Engineer: A phenylalanine sits on a helix of the target, the head-to-tail connector protein from Ruthgordonvirinae, amid a hydrophobic patch with charged edges. Our binder is a nanobody, numbered sequentially along its chain.

Target: MNETKTKTRTVEQFEVRSRIMPDPLQVETIDQVKRFAEAAAEFGGVRVRRRVVTVTETEWEAFELDQP

Starting nanobody: QVQLQESGGGLVQAGGSLRLSCAASGGLRSMVNVAWFRQAPGKAREFAAGINYIYDTTDYEDSVKGRFTISRDNAKNTMYLQMNSLKPEDTAVYYCAAGRLGRFGRVSREESYNYWGKGTQVTVSS

Modelled complex:
Amino acid sequence: MNETKTKTRTVEQFEVRSRIMPDPLQVETIDQVKRFAEAAAEFGGVRVRRRVVTVTETEWEAFELDQP
Amino acid sequence: QVQLQESGGGLVQAGGSLRLSCAASGGLRSMVNVAWFRQAPGKAREFAAGINYIYDTTDYEDSVKGRFTISRDNAKNTMYLQMNSLKPEDTAVYYCAAGRLGRFGRVSREESYNYWGKGTQVTVSS
């Protein structure tokens, strides 16, 4: 039986932005978003984008390199 | 405007301990970086310890790792530097510093800070 073992997990990603910064900041947790929002409050607040990334990993397996 | 005021400096024997405090008028909650810098006689001011509040990470200059601990208490609008196992080479003026979001950068860089205290002298005798 040919069975591929995989592991799948989800990871949240957040992008936070304040008008005082030229670029948004990438953060990983809602707590980090909240800390950024606290710092940004005096500058007109925070804009937040969220995405969920699904990561699927296969097991390591032998691989034969073709030589020229 | 935020004003920073250091306290707790003084004379201490080698091997001793000292705790510096830095009170922030106007609050610390909006500060993304807080740090202590120090300037020994005849030397440039250099980073000693700092906190990035967004990532909740700390950084230390190599010569103070394991001996110094930086902390902040947002409820009291105060940051601290606990200095243990003090050596004569730790003798310096210690400055607290804080940076708002618009100065977001590496915690060890002076450019990351908008506000600076006036400094407090720490003298470690042999």

Analyst: That residue is the target's Phe36. All the structures and binding effects here are computed, not measured, and may be mistaken.

Engineer: The first candidate carries p.Tyr53His and p.Gly102Met. In CDR2, Tyr53 lies against the target's Arg35 and hydrogen-bonds to Glu38; in CDR3, Gly102 grazes the target's Ile20. Does the pair favour predicted binding?

Analyst: It favours predicted binding and becomes the current lead. His53 stays against Arg35, trading the Glu38 bond for a backbone hydrogen bond with Arg35. Met102 reaches Ile20 and Phe43, plausibly covering hydrophobic surface that glycine cannot. Either edit could be responsible.

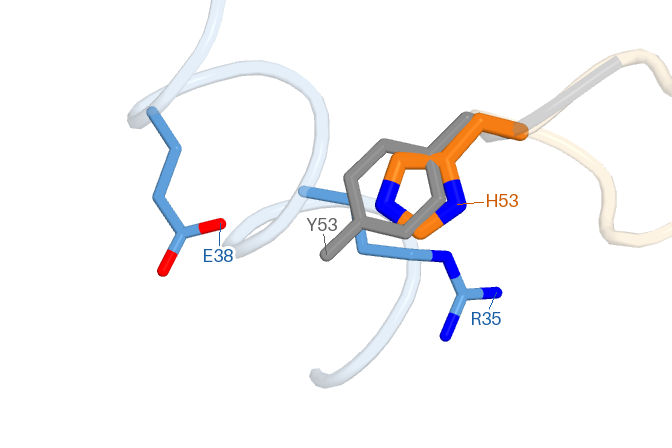
The p.Tyr53His edit beside Arg35 and Glu38, with the old side chain gray, the new one orange and target residues blue. Throughout, dashed lines are the polar contacts of just the one model drawn; the discussion ignores those that don't recur across predictions.

Engineer: Would you expect p.Ser30Ile with p.Tyr55Leu to help engagement? Ser30, in CDR1, brushes the target's Glu38 and Ala39. Tyr55, in CDR2, rests on the target's Val27 and hydrogen-bonds to the Gln26 backbone.

Analyst: Predicted engagement seems unaffected, so the current lead stays. Ile30 remains peripheral. Leu55 loses both tyrosine contacts but gains a backbone hydrogen bond with the target's Gln32, which may compensate.

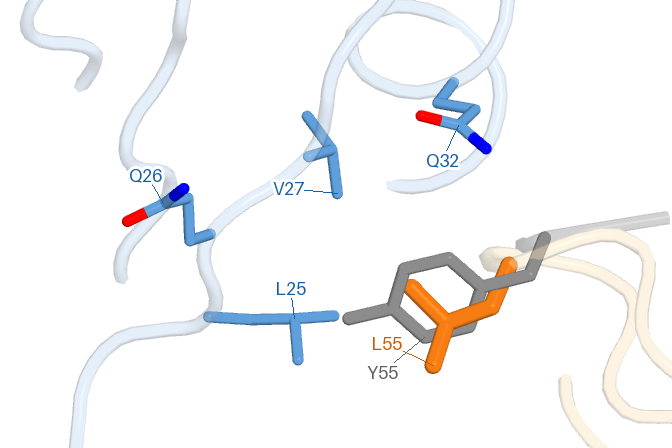
The p.Tyr55Leu edit near target residues Gln26, Val27 and Gln32.

Engineer: Take p.His53Tyr with p.Leu101Val. His53 holds Arg35, while Leu101, in CDR3, nestles among the target's Ile20, Met21, Phe36, Ala39, Ala40 and Phe43. Is predicted binding up, down or flat?

Analyst: Down. Tyr53 still touches Arg35 but lacks the backbone bond, and Val101 loses Met21. Valine may be too short to fill this hollow, though the reversion could also contribute.

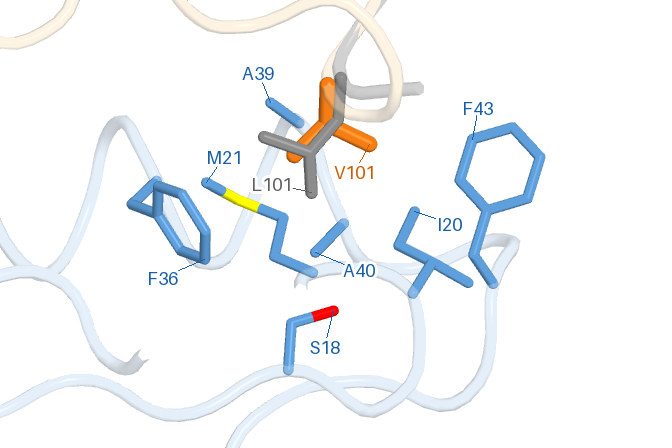
The p.Leu101Val edit among target residues Ile20, Met21, Phe36 and Phe43.

Engineer: Is p.Ser30Lys with p.Ile54Pro favourable in the prediction? Ser30 skims the helix; Ile54, in CDR2, contacts the target's Arg35 and Phe36 and has a backbone hydrogen bond with Arg35.

Analyst: No, strongly unfavourable, and no reliable binding arrangement emerges. Proline lacks a backbone amide hydrogen and restricts the loop, which could disrupt that bond. The lysine's share is unknown.

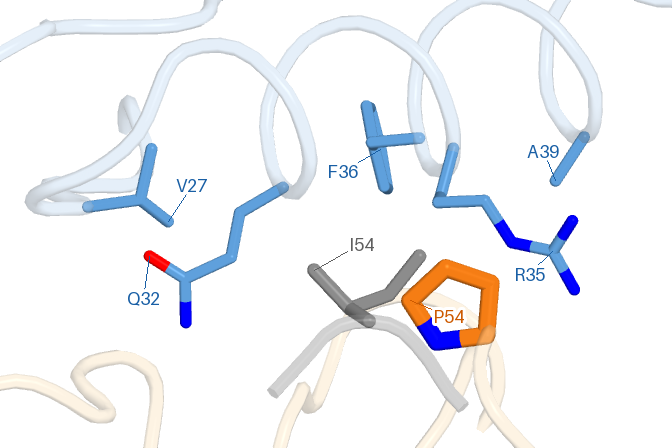
The p.Ile54Pro edit near target residues Arg35 and Phe36.

Engineer: Next are p.Ser30His, at that light helix contact, and p.Leu101Ile, in the hydrophobic hollow. Do they favour or disfavour modelled binding?

Analyst: They disfavour it. His30 settles against Glu38, and Ile101 keeps all of leucine's partners, so the contacts don't explain the decline. Isoleucine's branching nearer the backbone might fit less comfortably.

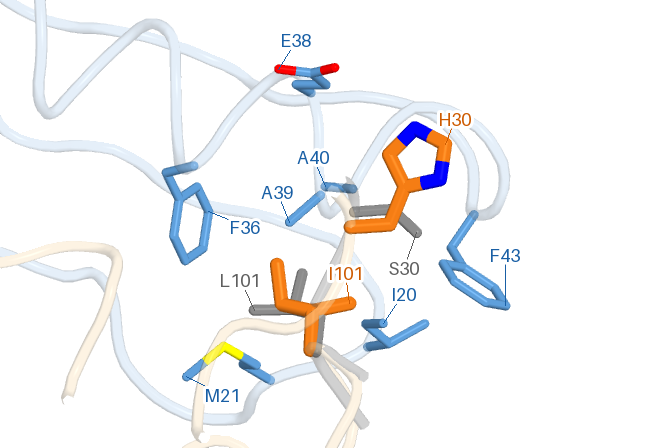
The p.Leu101Ile and p.Ser30His edits with target residues Met21, Phe36, Glu38 and Phe43.

Engineer: Should p.His53Gln with p.Ile54Asn help engagement? Both existing residues hold Arg35, and Ile54 also meets Phe36.

Analyst: No, they are expected to hinder it severely, and the nanobody cannot be placed with confidence. Polar asparagine probably suits Phe36 poorly, although losing histidine may matter too.

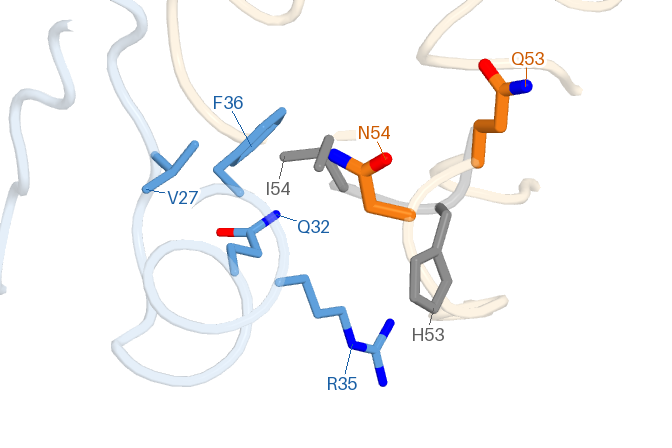
The p.Ile54Asn and p.His53Gln edits near target residues Arg35 and Phe36.

Engineer: Up, down or flat after p.Ser30Thr and p.Arg106Pro? Ser30 grazes Glu38 and Ala39, and Arg106, in CDR3, has no consistent target partner.

Analyst: Predicted binding is up, and both edits join the current lead. Thr30 grazes the same residues and Pro106 makes no lasting contact, so the interface offers no explanation. Proline might stiffen CDR3 in a useful shape.

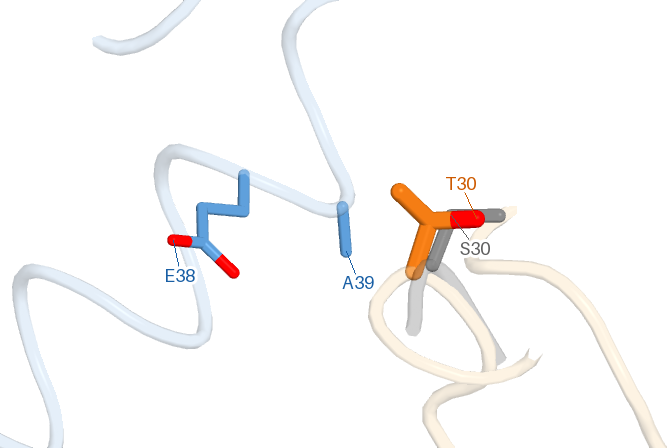
The p.Ser30Thr edit beside target residues Glu38 and Ala39.

Engineer: Is p.Tyr55Arg with p.Phe104Leu a favourable change? Tyr55 meets the target's strand at Gln26 and Val27; Phe104, in CDR3, lies against the target's Met21 and Leu25.

Analyst: No, it is predicted to be unfavourable. Arg55 keeps the Gln26 bond and gains a salt bridge to the target's Glu28, but leaves Val27. Leu104 only brushes its partners, and Leu101 loses Ala39. The lost hydrophobic contact seems to outweigh the new charge pair.

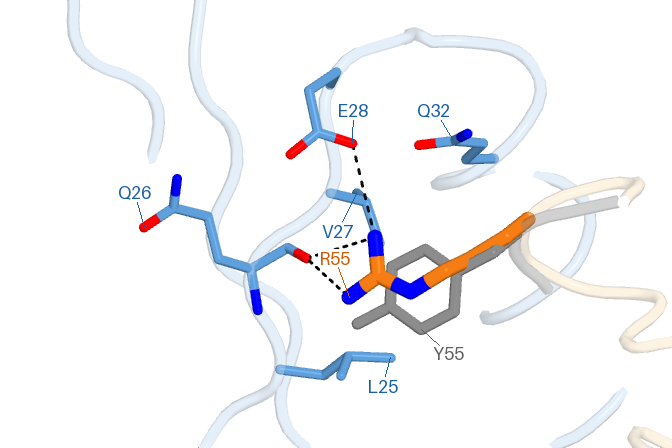
The p.Tyr55Arg edit near target residues Gln26, Val27 and Glu28.

Engineer: Consider p.Val32Arg with p.Tyr55Phe. The nanobody's Val32, in CDR1, lightly touches the target's Ala39, and Tyr55 bonds to Gln26. Do they favour binding?

Analyst: They heavily disfavour predicted binding, leaving no dependable model of the complex. Arginine may crowd the helix, and phenylalanine lacks tyrosine's hydroxyl. Since the leucine candidate tolerates losing that group, I wouldn't blame its absence alone.

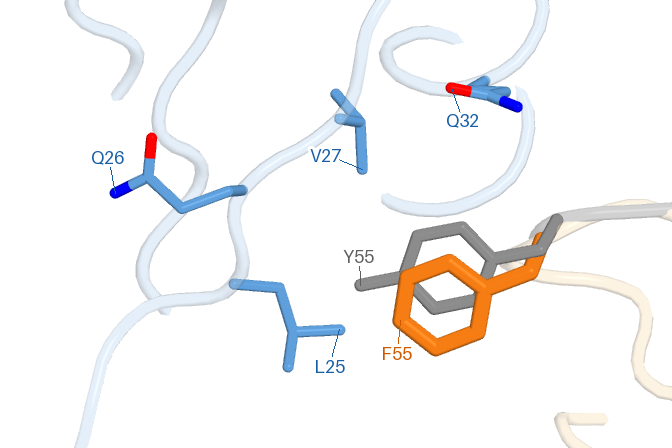
The p.Tyr55Phe edit, overlaid on the earlier design's pose, near target residues Gln26 and Val27.

Engineer: Would you expect p.Tyr55Asp with p.Leu101Phe to help? Tyr55 covers Val27, and Leu101 occupies the hollow by Phe36.

Analyst: No, they should greatly hinder engagement; the prediction finds no convincing placement. Phenylalanine may overfill the hollow, while aspartate brings charge beside hydrophobic Val27.

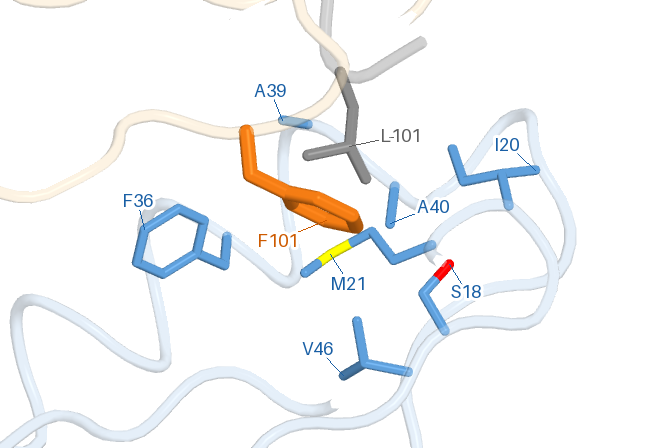
The p.Leu101Phe edit among target residues Ile20, Met21, Phe36 and Ala40.

Engineer: Where does binding go after p.Leu101Val and p.Met102Val? Leu101 spans the hollow, and in the current lead Met102 rests on Phe43.

Analyst: Sharply down, in the prediction. Val101 again loses Met21, while Val102 touches Ile20 and Phe43. Adjacent short, branched side chains may fill the patch poorly or alter the loop's shape.

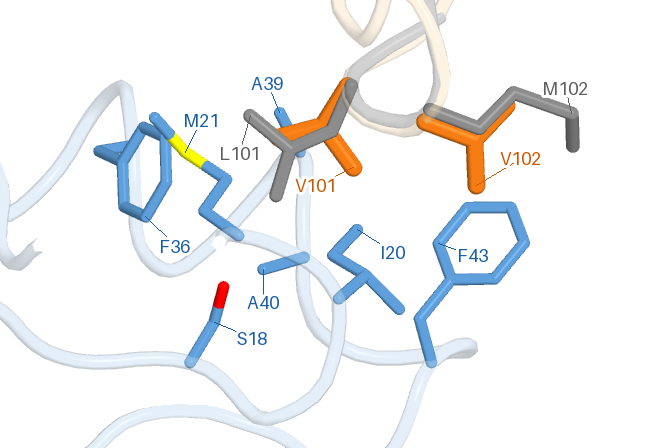
The p.Leu101Val and p.Met102Val edits with target residues Ile20, Met21, Phe36 and Phe43.

Engineer: Are p.Arg100Leu and p.Leu101Trp favourable? Arg100, in CDR3, forms a salt bridge with the target's Glu42 and leans on Phe43, beside Leu101's hollow.

Analyst: No, they are computed to be very unfavourable, with no trustworthy bound structure. Leucine cannot make the salt bridge, and tryptophan is probably too bulky for the hollow.

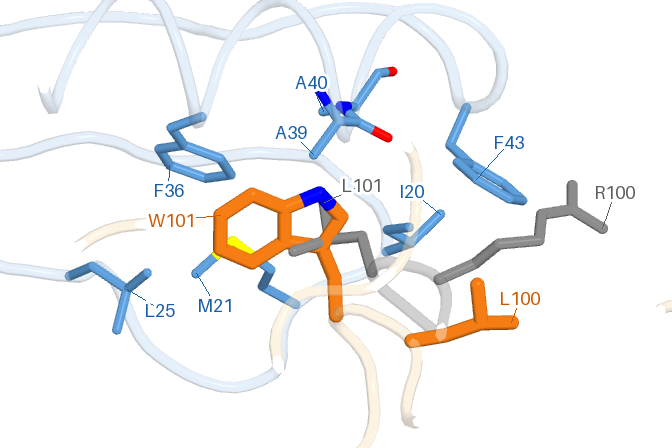
The p.Leu101Trp and p.Arg100Leu edits near target residues Met21, Phe36 and Phe43.

Engineer: What about p.Arg29His with p.Leu101Ile? Arg29, in CDR1, lies against Glu38, and Leu101 reaches from Ile20 to Phe43. Do they favour binding?

Analyst: They disfavour predicted binding. His29 adds a hydrogen bond to Glu38 and Tyr55 picks up the target's Leu25, but Ile101 loses Ile20. Both isoleucine candidates decline, suggesting that shape matters here, though neither isolates the edit.

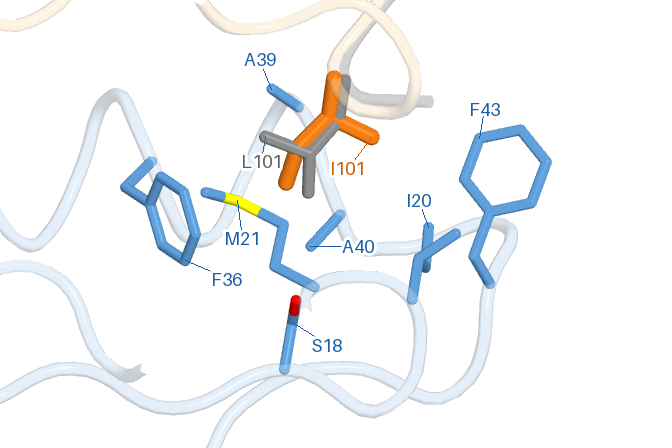
The p.Leu101Ile edit among target residues Ile20, Met21, Phe36 and Phe43.

Engineer: Should p.Ile54Val with p.Tyr55Phe aid engagement? Ile54 touches Arg35 and Phe36, and Tyr55 touches Gln26 and Val27.

Analyst: No, they are expected to weaken it greatly. Val54 retains Phe36 and the backbone bond but no longer nestles against Arg35. Phe55 lies on Leu25 and Val27 without the Gln26 bond. Unlike Leu55, it gains no replacement bond, so CDR2 may loosen at both positions.

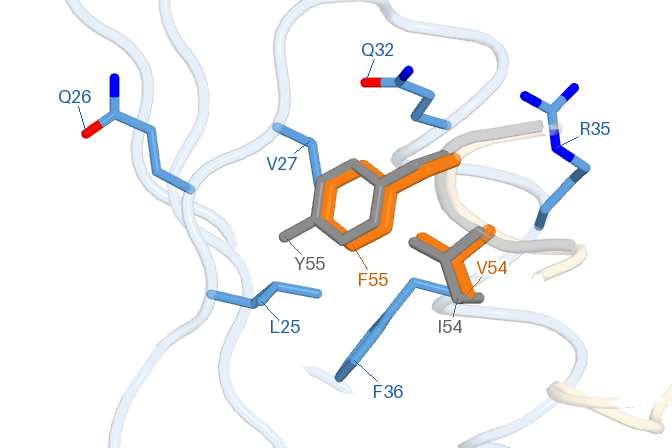
The p.Tyr55Phe and p.Ile54Val edits with target residues Gln26, Val27, Arg35 and Phe36.

Engineer: Up, down or flat after p.Arg100Lys and p.Phe104Tyr? Arg100 pairs with Glu42 and touches Phe43; Phe104 covers Met21 and Leu25.

Analyst: Predicted binding is up, making this the current lead. Lys100 keeps both contacts and also lies closely against Glu42, while Tyr104 keeps Met21 and Leu25. Charge and aromatic ring both survive, perhaps with a better fit, but their contributions cannot be separated.

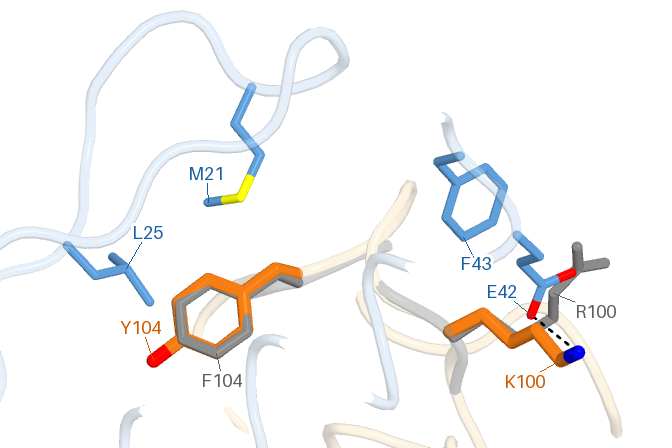
The p.Arg100Lys and p.Phe104Tyr edits with target residues Met21, Leu25, Glu42 and Phe43.

Engineer: Is p.Tyr55Thr with p.Lys100Ala favourable? Tyr55 holds Gln26 and Val27, and Lys100 holds Glu42 and Phe43.

Analyst: No, markedly unfavourable in the prediction. Thr55 swaps the strand contacts for a backbone bond with Gln32, and Ala100 has no stable partner. The nanobody's Asp56 gains a salt bridge to Arg35, apparently too little to compensate. Leu55 makes a similar swap without a predicted decline, so I suspect the missing lysine.

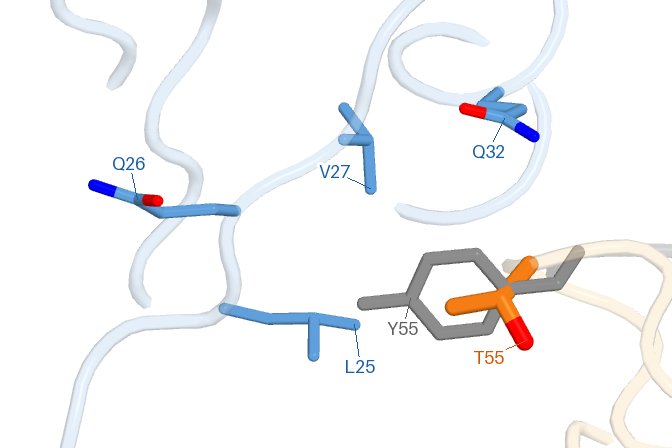
The p.Tyr55Thr edit near target residues Gln26, Val27 and Gln32.

Engineer: Do p.Tyr55Gln and p.Lys100His favour binding? They replace the same tyrosine on the strand and the lysine paired with Glu42.

Analyst: They disfavour modelled binding. Gln55 hydrogen-bonds with Gln26 and Gln32 but leaves Val27. His100 keeps Phe43 without the salt bridge. Asp56 again pairs with Arg35 and Met102 regains Ile20, yet largely uncharged histidine seems a poor partner for Glu42.

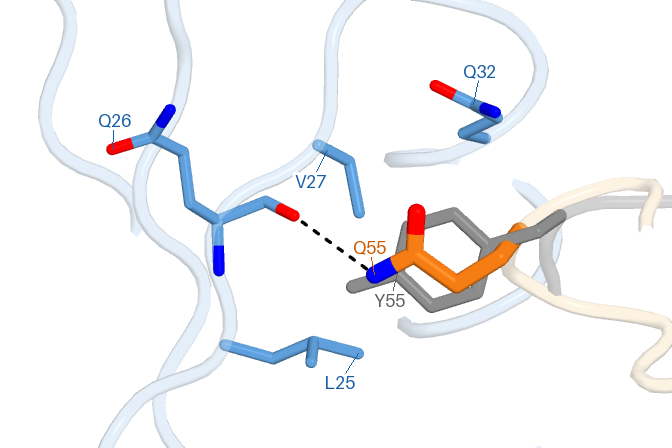
The p.Tyr55Gln edit near target residues Gln26, Val27 and Gln32.

Engineer: Which design comes out best overall?

Analyst: The one carrying p.Ser30Thr, p.Tyr53His, p.Arg100Lys, p.Gly102Met, p.Phe104Tyr and p.Arg106Pro. It is predicted to bind far better than the start, with moderate confidence in the interface.

Final nanobody: QVQLQESGGGLVQAGGSLRLSCAASGGLRTMVNVAWFRQAPGKAREFAAGINHIYDTTDYEDSVKGRFTISRDNAKNTMYLQMNSLKPEDTAVYYCAAGKLMRYGPVSREESYNYWGKGTQVTVSS

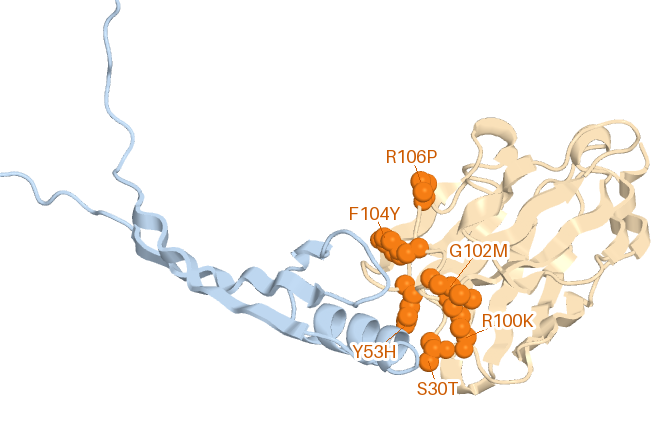
The final complex, with the target pale blue, the nanobody pale orange and the side chains that differ from the start as orange spheres.

Engineer: What does this target want from a binder?

Analyst: The predictions favour leucine at nanobody position 101, in the hollow around the target's Phe36, with Met102 on Phe43 and an aromatic ring at 104 over Met21 and Leu25. They favour a positive side chain at 100 for Glu42. In CDR2, His53 and Ile54 hold Arg35, and Tyr55 meets Gln26 and Val27, though leucine appears tolerable there. In the final model, Arg29 and Thr30 rest against Glu38, while Pro106 stays outside the interface.

Because the edits come in pairs, individual preferences are inferences. Still, the predictions argue against smaller, bulkier or differently branched residues at 101, losing the charge at 100, proline, polar or shorter residues at 54, and trading hydrophobic contact for polar bonds at the edges.